The target is the TATA-box-binding protein from Mycosphaerellales: MSEPRQTTTAAPSEPSSLALPANPTTTSYPPFTGTGPTISNVVCGMNLNCLLDLKSIALHCRNASYNPKRFPAVVLRIRNPKATALVFARGKLQVLGCKSPSDAHLAGRKFARMIQKCGHHPRLTEFTVQNMVANADTRILIRLEGLHAKCVGFTEFEPELFPGLVFRMVEPRVTLLVFARGKVVFLGARRREELEEAVRKVWPLLLEFRMGEVGFVGGG

The starting minibinder: MELLNFFQDLLKQLEKEKASPREVSIALSLFNIAYKEYKKRKSKKFKKKFRRARKRLGRIVRKFFEE

A model of the two together, with the target as the first chain:
Amino acid sequence: MSEPRQTTTAAPSEPSSLALPANPTTTSYPPFTGTGPTISNVVCGMNLNCLLDLKSIALHCRNASYNPKRFPAVVLRIRNPKATALVFARGKLQVLGCKSPSDAHLAGRKFARMIQKCGHHPRLTEFTVQNMVANADTRILIRLEGLHAKCVGFTEFEPELFPGLVFRMVEPRVTLLVFARGKVVFLGARRREELEEAVRKVWPLLLEFRMGEVGFVGGG
Amino acid sequence: MELLNFFQDLLKQLEKEKASPREVSIALSLFNIAYKEYKKRKSKKFKKKFRRARKRLGRIVRKFFEE
């Protein structure tokens, strides 16, 4: 039931001189046999539709962080749902750290309520999912140097600087961080379907660079 | 540059306080935004600062993805 579908032929028998493999070899990618992708963080934008006095908000909110010389937003946090907000003077609200869009929207309403209590009149609109971060585990070891060499136009790999290979997938438009021990982080998706498509597209490529030995030994 | 400042300050905090998986995920979302800016920017100052941030993030994520 889980066999990948093939359109032309079954694999040839081992007497290699009797029959050659069919051309084409397969009509679809092999199914992903790892875990995930599992959404770990949703970044959402909203508009409060009012100008905000960030100094006042920082003074009224007990757990606020505000250092305008470093970053022009007040950072607010709530626990239920657990979320972080970046609050900008022109009324932009960015919510981080939720595991679903519905939780992020609820968090946005709670942040707007906190800002209202500071003497503002926010009207929350323009809810948009800007980014989903998801994690998968391929459960294989991956030769990142080889993958980079094959995909030079789509990848960056500087292991002295960052241990993951950066893969910029164009369709869907998603950035992947691929790690040698098989973990993959998906960045920039706006819909769950994009994560699923990105997994399907990258999986056969990762298999091509699978390390065949038991236990990866040695550094770098 | 202001986003890069925020990102760097977050990364420093995460190294000191033993980041949770959720906090690492937030840092990765900020990395993605800063990385897109890095690919566009001509500023040597921005690029140098981003490379430092990437190196710090690398130390943090090693604990989560290579252990």
């Amino acid at each position: 039931m889980s066999e990948p579908r093939q359109t032309t032929t079954a694999a040839p028998s081992e007497p290699s001189s009797l029959a050659l493999p069919a051309n084409p070899t397969t009509t679809s990618y092999p199914p992903f046999t790892g875990t995930g992708p599992t959404i770990s963080n949703v970044v959402c934008g909203m508009n409060l539709n009012c100008l905000l006095d960030l100094k006042s908000i920082a003074l009224h909110c007990r757990n606020a962080s505000y250092n305008p010389k470093r970053f022009p937003a007040v950072v607010l946090r709530i626990r239920n749902p657990k979320a972080t907000a970046l609050v900008f003077a022109r009324g932009k609200l960015q919510v981080l750290g939720c595991k679903s869009p519905s939780d992020a929207h609820l968090a946005g309403r709670k942040f707007a309520r906190m800002i209202q209590k500071c003497g503002h009149h926010p009207r929350l609109t323009e809810f948009t999912v800007q980014n989903m971060v998801a994690n998968a585990d391929t459960r294989i070891l991956i030769r990142l140097e080889g993958l980079h060499a094959k995909c030079v136009g789509f990848t960056e790999f500087e292991p002295e600087l960052f241990p993951g290979l950066v893969f910029r997938m164009v369709e869907p438009r998603v950035t992947l961080l691929v790690f040698a021990r098989g973990k993959v982080v998906f960045l920039g998706a706006r819909r769950r379907e994009e994560l699923e498509e990105a997994v399907r597209k990258v999986w056969p490529l990762l298999l091509e660079f699978r390390m065949g030995e038991v236990g990866f030994v040695g550094g770098g | 540059m202001e986003l890069l400042n925020f990102f760097q300050d977050l990364l420093k905090q995460l190294e000191k306080e033993k980041a949770s998986p959720r906090e690492v995920s937030i840092a990765l979302s900020l990395f993605n935004i800063a990385y897109k800016e890095y690919k566009k920017r001509k500023s040597k100052k921005f690029k140098k600062k981003f490379r430092r941030a990437r190196k710090r993030l690398g130390r943090i994520v090693r604990k989560f993805f290579e252990e």

Every structure and effect on binding described here is a computer prediction, not a measurement.

## Variant 1: L28→A, E66→V

Under this variant, interaction with the target is predicted to be strongly disfavoured. In the parent sequence, the best design so far, L28 rests against the target's V185, while E66 only grazes its P163 and R181. Alanine may leave a hydrophobic gap, but the variant has no reliable pose to confirm it.

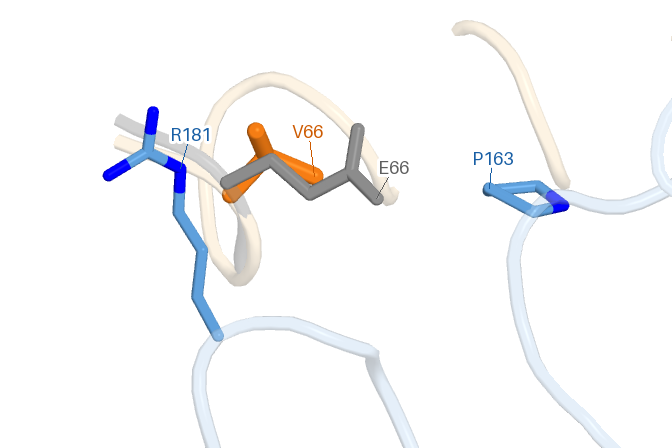
E66→V near the target's P163 and R181, with the old side chain gray, the new one orange and target residues blue. Throughout, dashed lines are the polar contacts of just the one model drawn; some don't hold up in repeat predictions, and the text doesn't count them.

## Variant 2: D9→N, R22→L

This pair sharply weakens predicted affinity, leaving no trustworthy placement. Leucine removes a positive charge near the target's K82 and K99, but also replaces a hydrogen-bond partner of its G97 backbone. Neutral asparagine cannot keep D9's salt bridge to the target's R70.

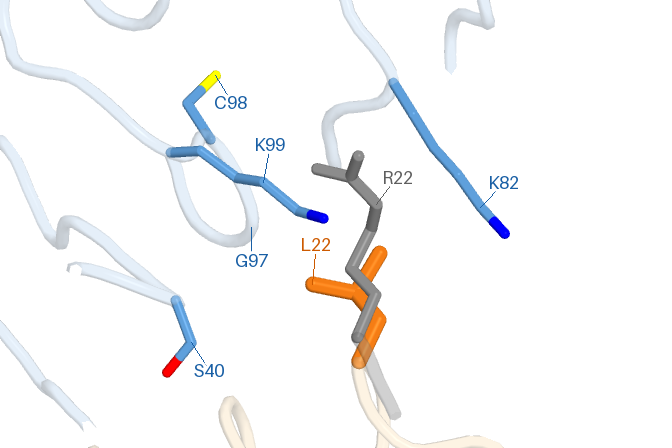
R22→L beside the target's K82, G97 and K99.

## Variant 3: D9→L, F64→I

If these replacements are applied, modelled binding drops steeply, and the binder's position becomes uncertain. F64 only brushes the target's K183, so the lost charge at position 9 is the more obvious suspect, though F64 could matter to the binder's fold.

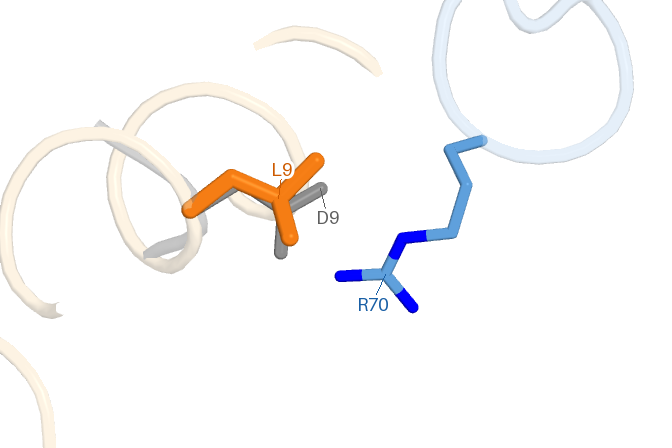
D9→L by the target's R70, laid onto the parent's pose.

## Variant 4: D9→N, Y35→V

Interaction is predicted to be heavily disfavoured, with no dependable pose. The binder's Y35 hydrogen-bonds to the target's E156 and lies against V166 and R168. Valine has neither the hydroxyl nor the reach, and the salt bridge from position 9 is given up too.

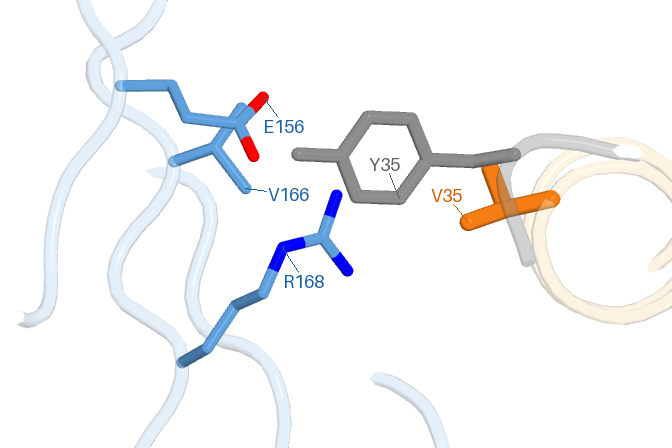
Y35→V near the target's E156, V166 and R168.

## Variant 5: L3→I, D9→T

These replacements greatly reduce expected affinity, and no convincing complex emerges. Isoleucine reshapes the contact with the target's F71, while threonine offers its R70 no charge. Both branch close to the backbone, which may also unsettle the binder's first helix.

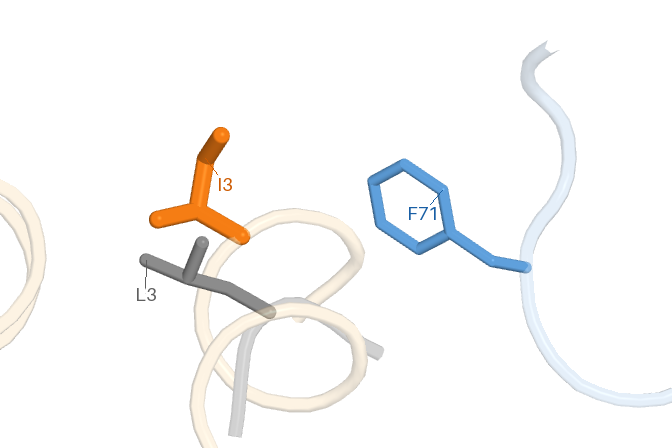
L3→I next to the target's F71.

## Variant 6: D9→Y, N32→T

With this pair, predicted binding falls a long way, again without a credible pose. Threonine alters the contact with the target's L187, and tyrosine cannot form a salt bridge with its R70. Every D9 replacement so far has fared badly, suggesting the charge matters, although each comes with a second change.

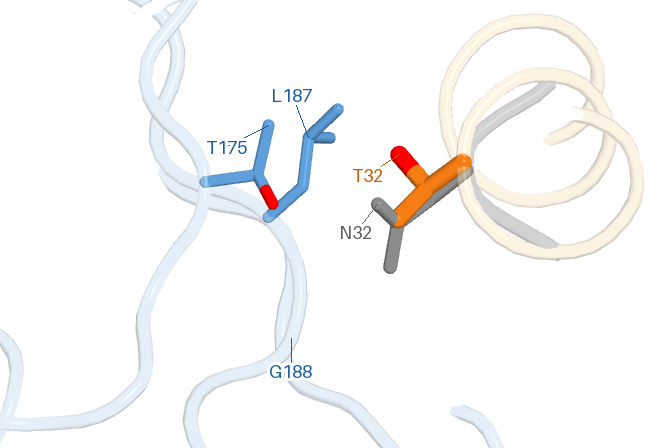
N32→T near the target's T175, L187 and G188, laid onto the parent's pose.

## Variant 7: N32→M, E66→Q

Under this variant, the modelled interaction is disfavoured. Methionine reaches beyond the target's L187 to N131, T175 and G188, while Q66 makes no lasting contact. Elsewhere, the binder's N5 and R22 each lose a hydrogen bond, and its Y35 stops packing against the target's E156. Those losses may outweigh the wider coverage.

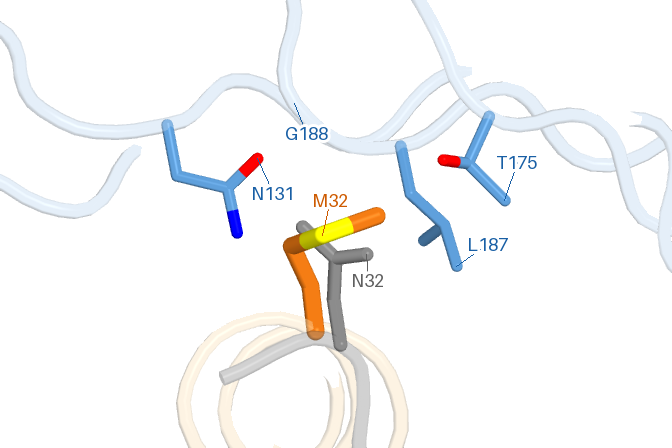
N32→M among the target's N131, T175, L187 and G188.

## Variant 8: R54→E, F65→W

This combination severely weakens computed affinity and yields no reliable arrangement. R54 pairs with the target's E156, so glutamate probably turns attraction into repulsion. Tryptophan may also be too bulky for F65's seat on the target's F179, K183 and V185.

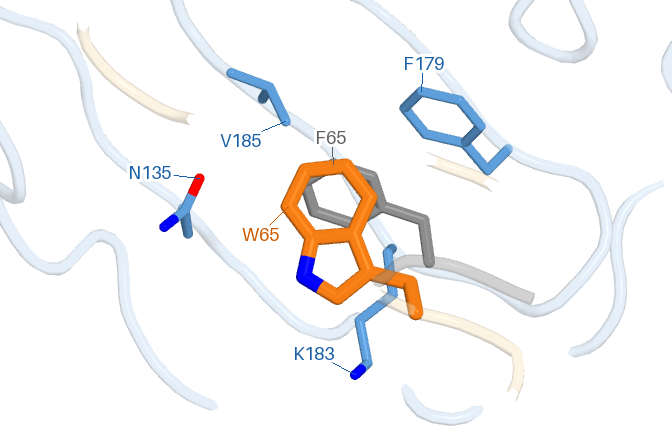
F65→W by the target's F179, K183 and V185, laid onto the parent's pose.

## Variant 9: R62→H, F65→Y

If these are applied, binding is expected to go down sharply. Y65 keeps the ring's contacts and adds a hydrogen bond to the target's N135. H62, however, no longer rests on the target's P163, and the salt bridge from the binder's R51 to the target's E158 disappears. Losing arginine's long reach may be the greater cost.

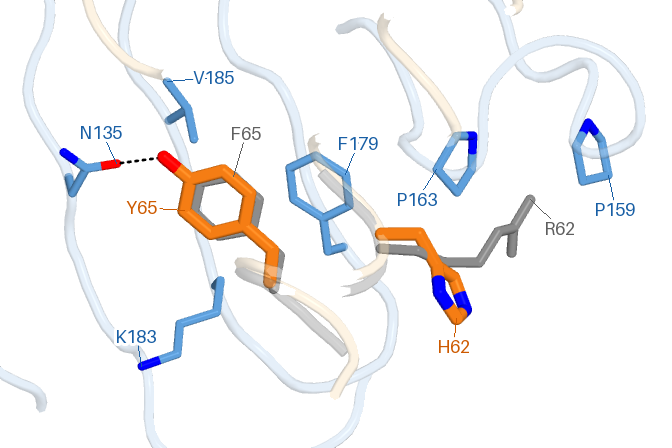
R62→H and F65→Y near the target's N135, P163 and F179.

## Variant 10: R22→D, S25→A

Interaction is predicted to be favoured, and this variant becomes the parent sequence. Where R22 crowded the target's K82 and K99 with a like charge, aspartate forms salt bridges to both, though the hydrogen bond to G97 goes. A25 gives up hydrogen bonds to the target's S40 and N41 but still sits against S40, and the binder's F31 gains contact with the target's L187. Charge matching is a plausible explanation, although neither replacement is tested alone.

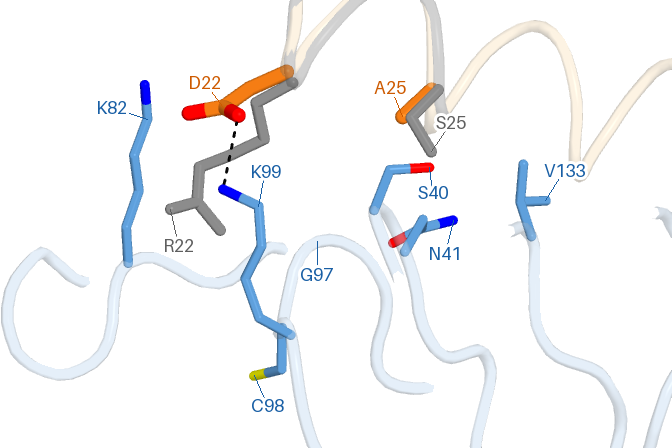
R22→D and S25→A beside the target's S40, N41, K82 and K99.

## Variant 11: I26→L, R62→L

This pair lowers predicted affinity substantially. Residue 26 shifts from the target's G97 to L96. L62 still touches the target's P163 but cannot make the hydrogen bond that R62 offers the P159 backbone in the current parent. The binder's R51, R54 and V61 also lose contacts, suggesting a looser third helix.

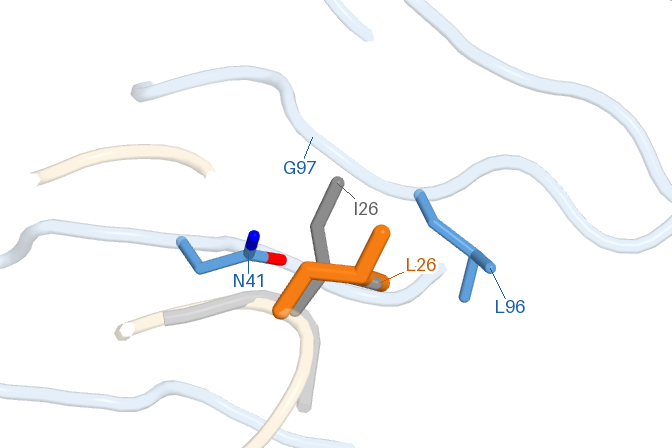
I26→L near the target's L96 and G97.

## Variant 12: N32→Y, F65→Y

With both tyrosines, modelled binding goes up, and they are carried into the parent sequence. Y32 extends from the target's L187 across N131, T175 and G188. Y65 keeps its place on the target's F179, K183 and V185 while hydrogen-bonding to N135, and the binder's S29 gains a backbone hydrogen bond to the target's N131.

Methionine reached the same four residues in variant 7, and Y65 made the same bond in variant 9, so those contacts alone do not explain the gain. A flat ring may fit position 32 better, and the accompanying replacements may have held the earlier variants back.

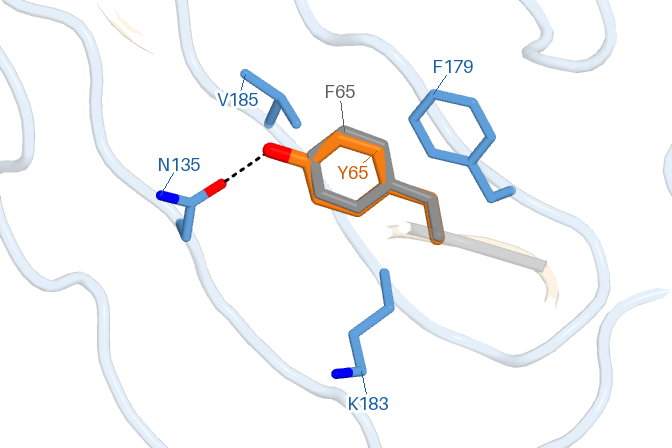
F65→Y among the target's N135, F179, K183 and V185.

## Variant 13: L28→M, K55→H

Under this variant, the predicted interaction is essentially unaffected, so the parent stays. Methionine adds the target's V133 and L177 to the V185 contact, and histidine still leans on its L161. The binder's R54 switches from the target's E156 to E158, which R51 releases. Gains and losses may simply cancel.

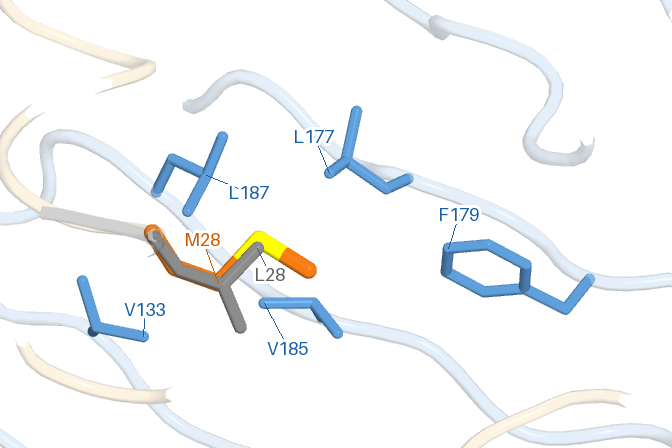
L28→M near the target's V133, L177 and V185.

## Variant 14: K18→G, V61→L

These replacements leave expected affinity about as it is and are not kept. Position 18, in a binder loop, makes no stable target contact either way. L61 retains the target's F162 and F179 but loses P163, and the salt bridges rearrange as in variant 13. The larger hydrophobic residue seems tolerated, without evident benefit.

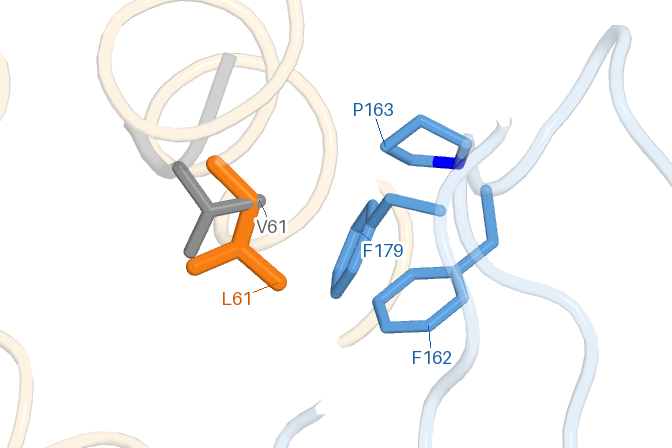
V61→L beside the target's F162, P163 and F179.

## Variant 15: L28→I, K55→D

If this pair is applied, computed binding plunges, with no well-defined pose. Isoleucine's branching may fit poorly against the target's V185. Aspartate offers less nonpolar surface to its L161 and brings negative charge near the acidic E158 and E160. Either could be responsible.

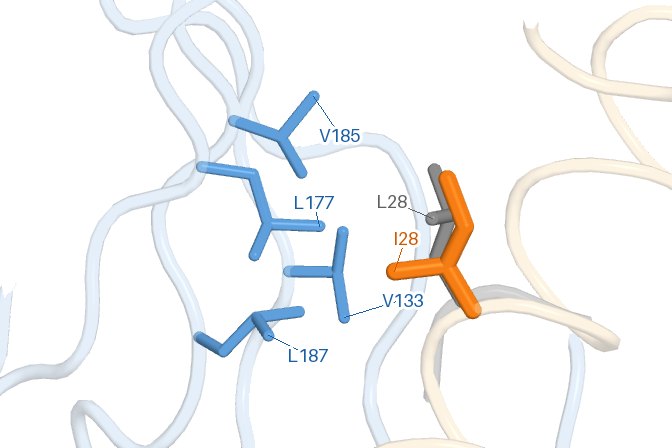
L28→I near the target's V133, L177, V185 and L187.

## Variant 16: A25→F, Y32→T

Here the interaction is predicted to be disfavoured. F25 adds the target's N135 to its S40 contact, but T32 touches only L187 of the four target residues that tyrosine covered. The binder's F31 also loses the target's L177. This fits a role for the ring at 32, though the bulk at 25 may contribute.

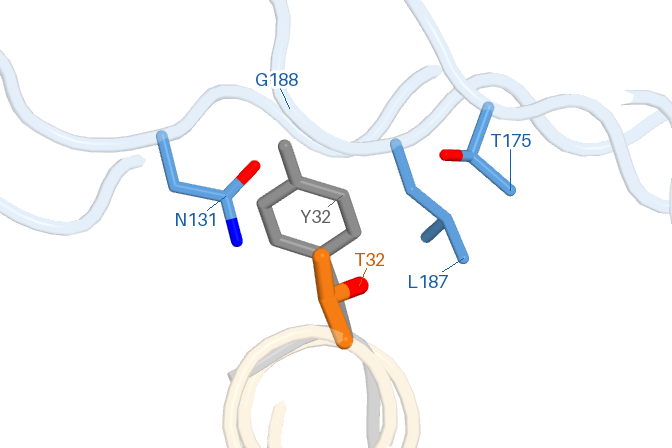
Y32→T by the target's N131, T175, L187 and G188.

## Variant 17: L28→V, R54→E

This combination markedly weakens modelled affinity. The shorter V28 trades the target's V185 for L187. E54 still touches the target's F162, but loses the E156 salt bridge and sits near the like-charged E158. That supports the repulsion suspected in variant 8, though valine may share the blame.

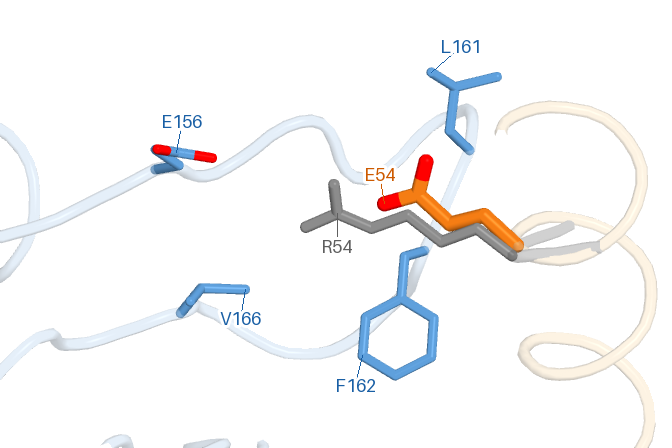
R54→E near the target's E156, L161 and F162.

## What the target wants

The best design is variant 12, carrying R22→D, S25→A, N32→Y and F65→Y. Its interface is confidently modelled, and its predicted binding is far better than the starting design's.

The final sequence: MELLNFFQDLLKQLEKEKASPDEVAIALSLFYIAYKEYKKRKSKKFKKKFRRARKRLGRIVRKFYEE

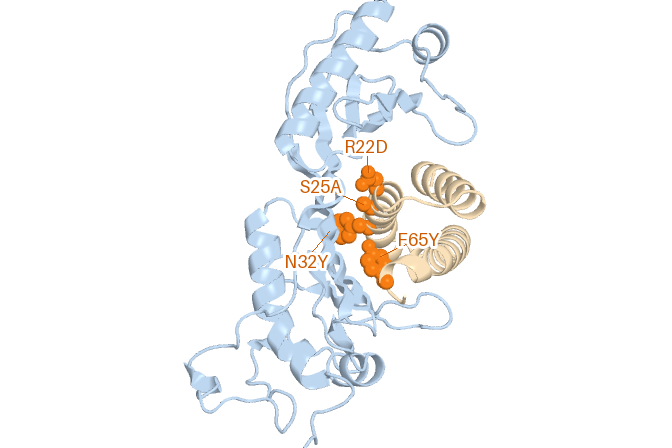
The final complex, with the target pale blue, the binder pale orange and the changed side chains as orange spheres.

The predictions favour matched charges: binder aspartates at 9 and 22, facing the target's R70 and K99, and arginines at 51 and 54, facing its E158 and E156. They also favour keeping R62 against the target's P163.

Hydrophobic and aromatic side chains carry much of the rest. The binder's L3 and F6 meet the target's F71, its F31 covers L177 and L187, and its L57 and V61 meet F162. Leucine or methionine suits position 28, over the target's V185, and alanine suffices at 25. Tyrosine is favoured at 32 for broad coverage around the target's L187, and at 35 and 65 for packing combined with hydrogen bonds.

Because every variant changes two residues, the cautions are inferences. The predictions argue against neutralising D9, placing acids at 54 or 55, replacing R62, or using alanine, valine or isoleucine at 28. Extra contacts alone do not ensure better predicted binding, especially when existing ones are lost.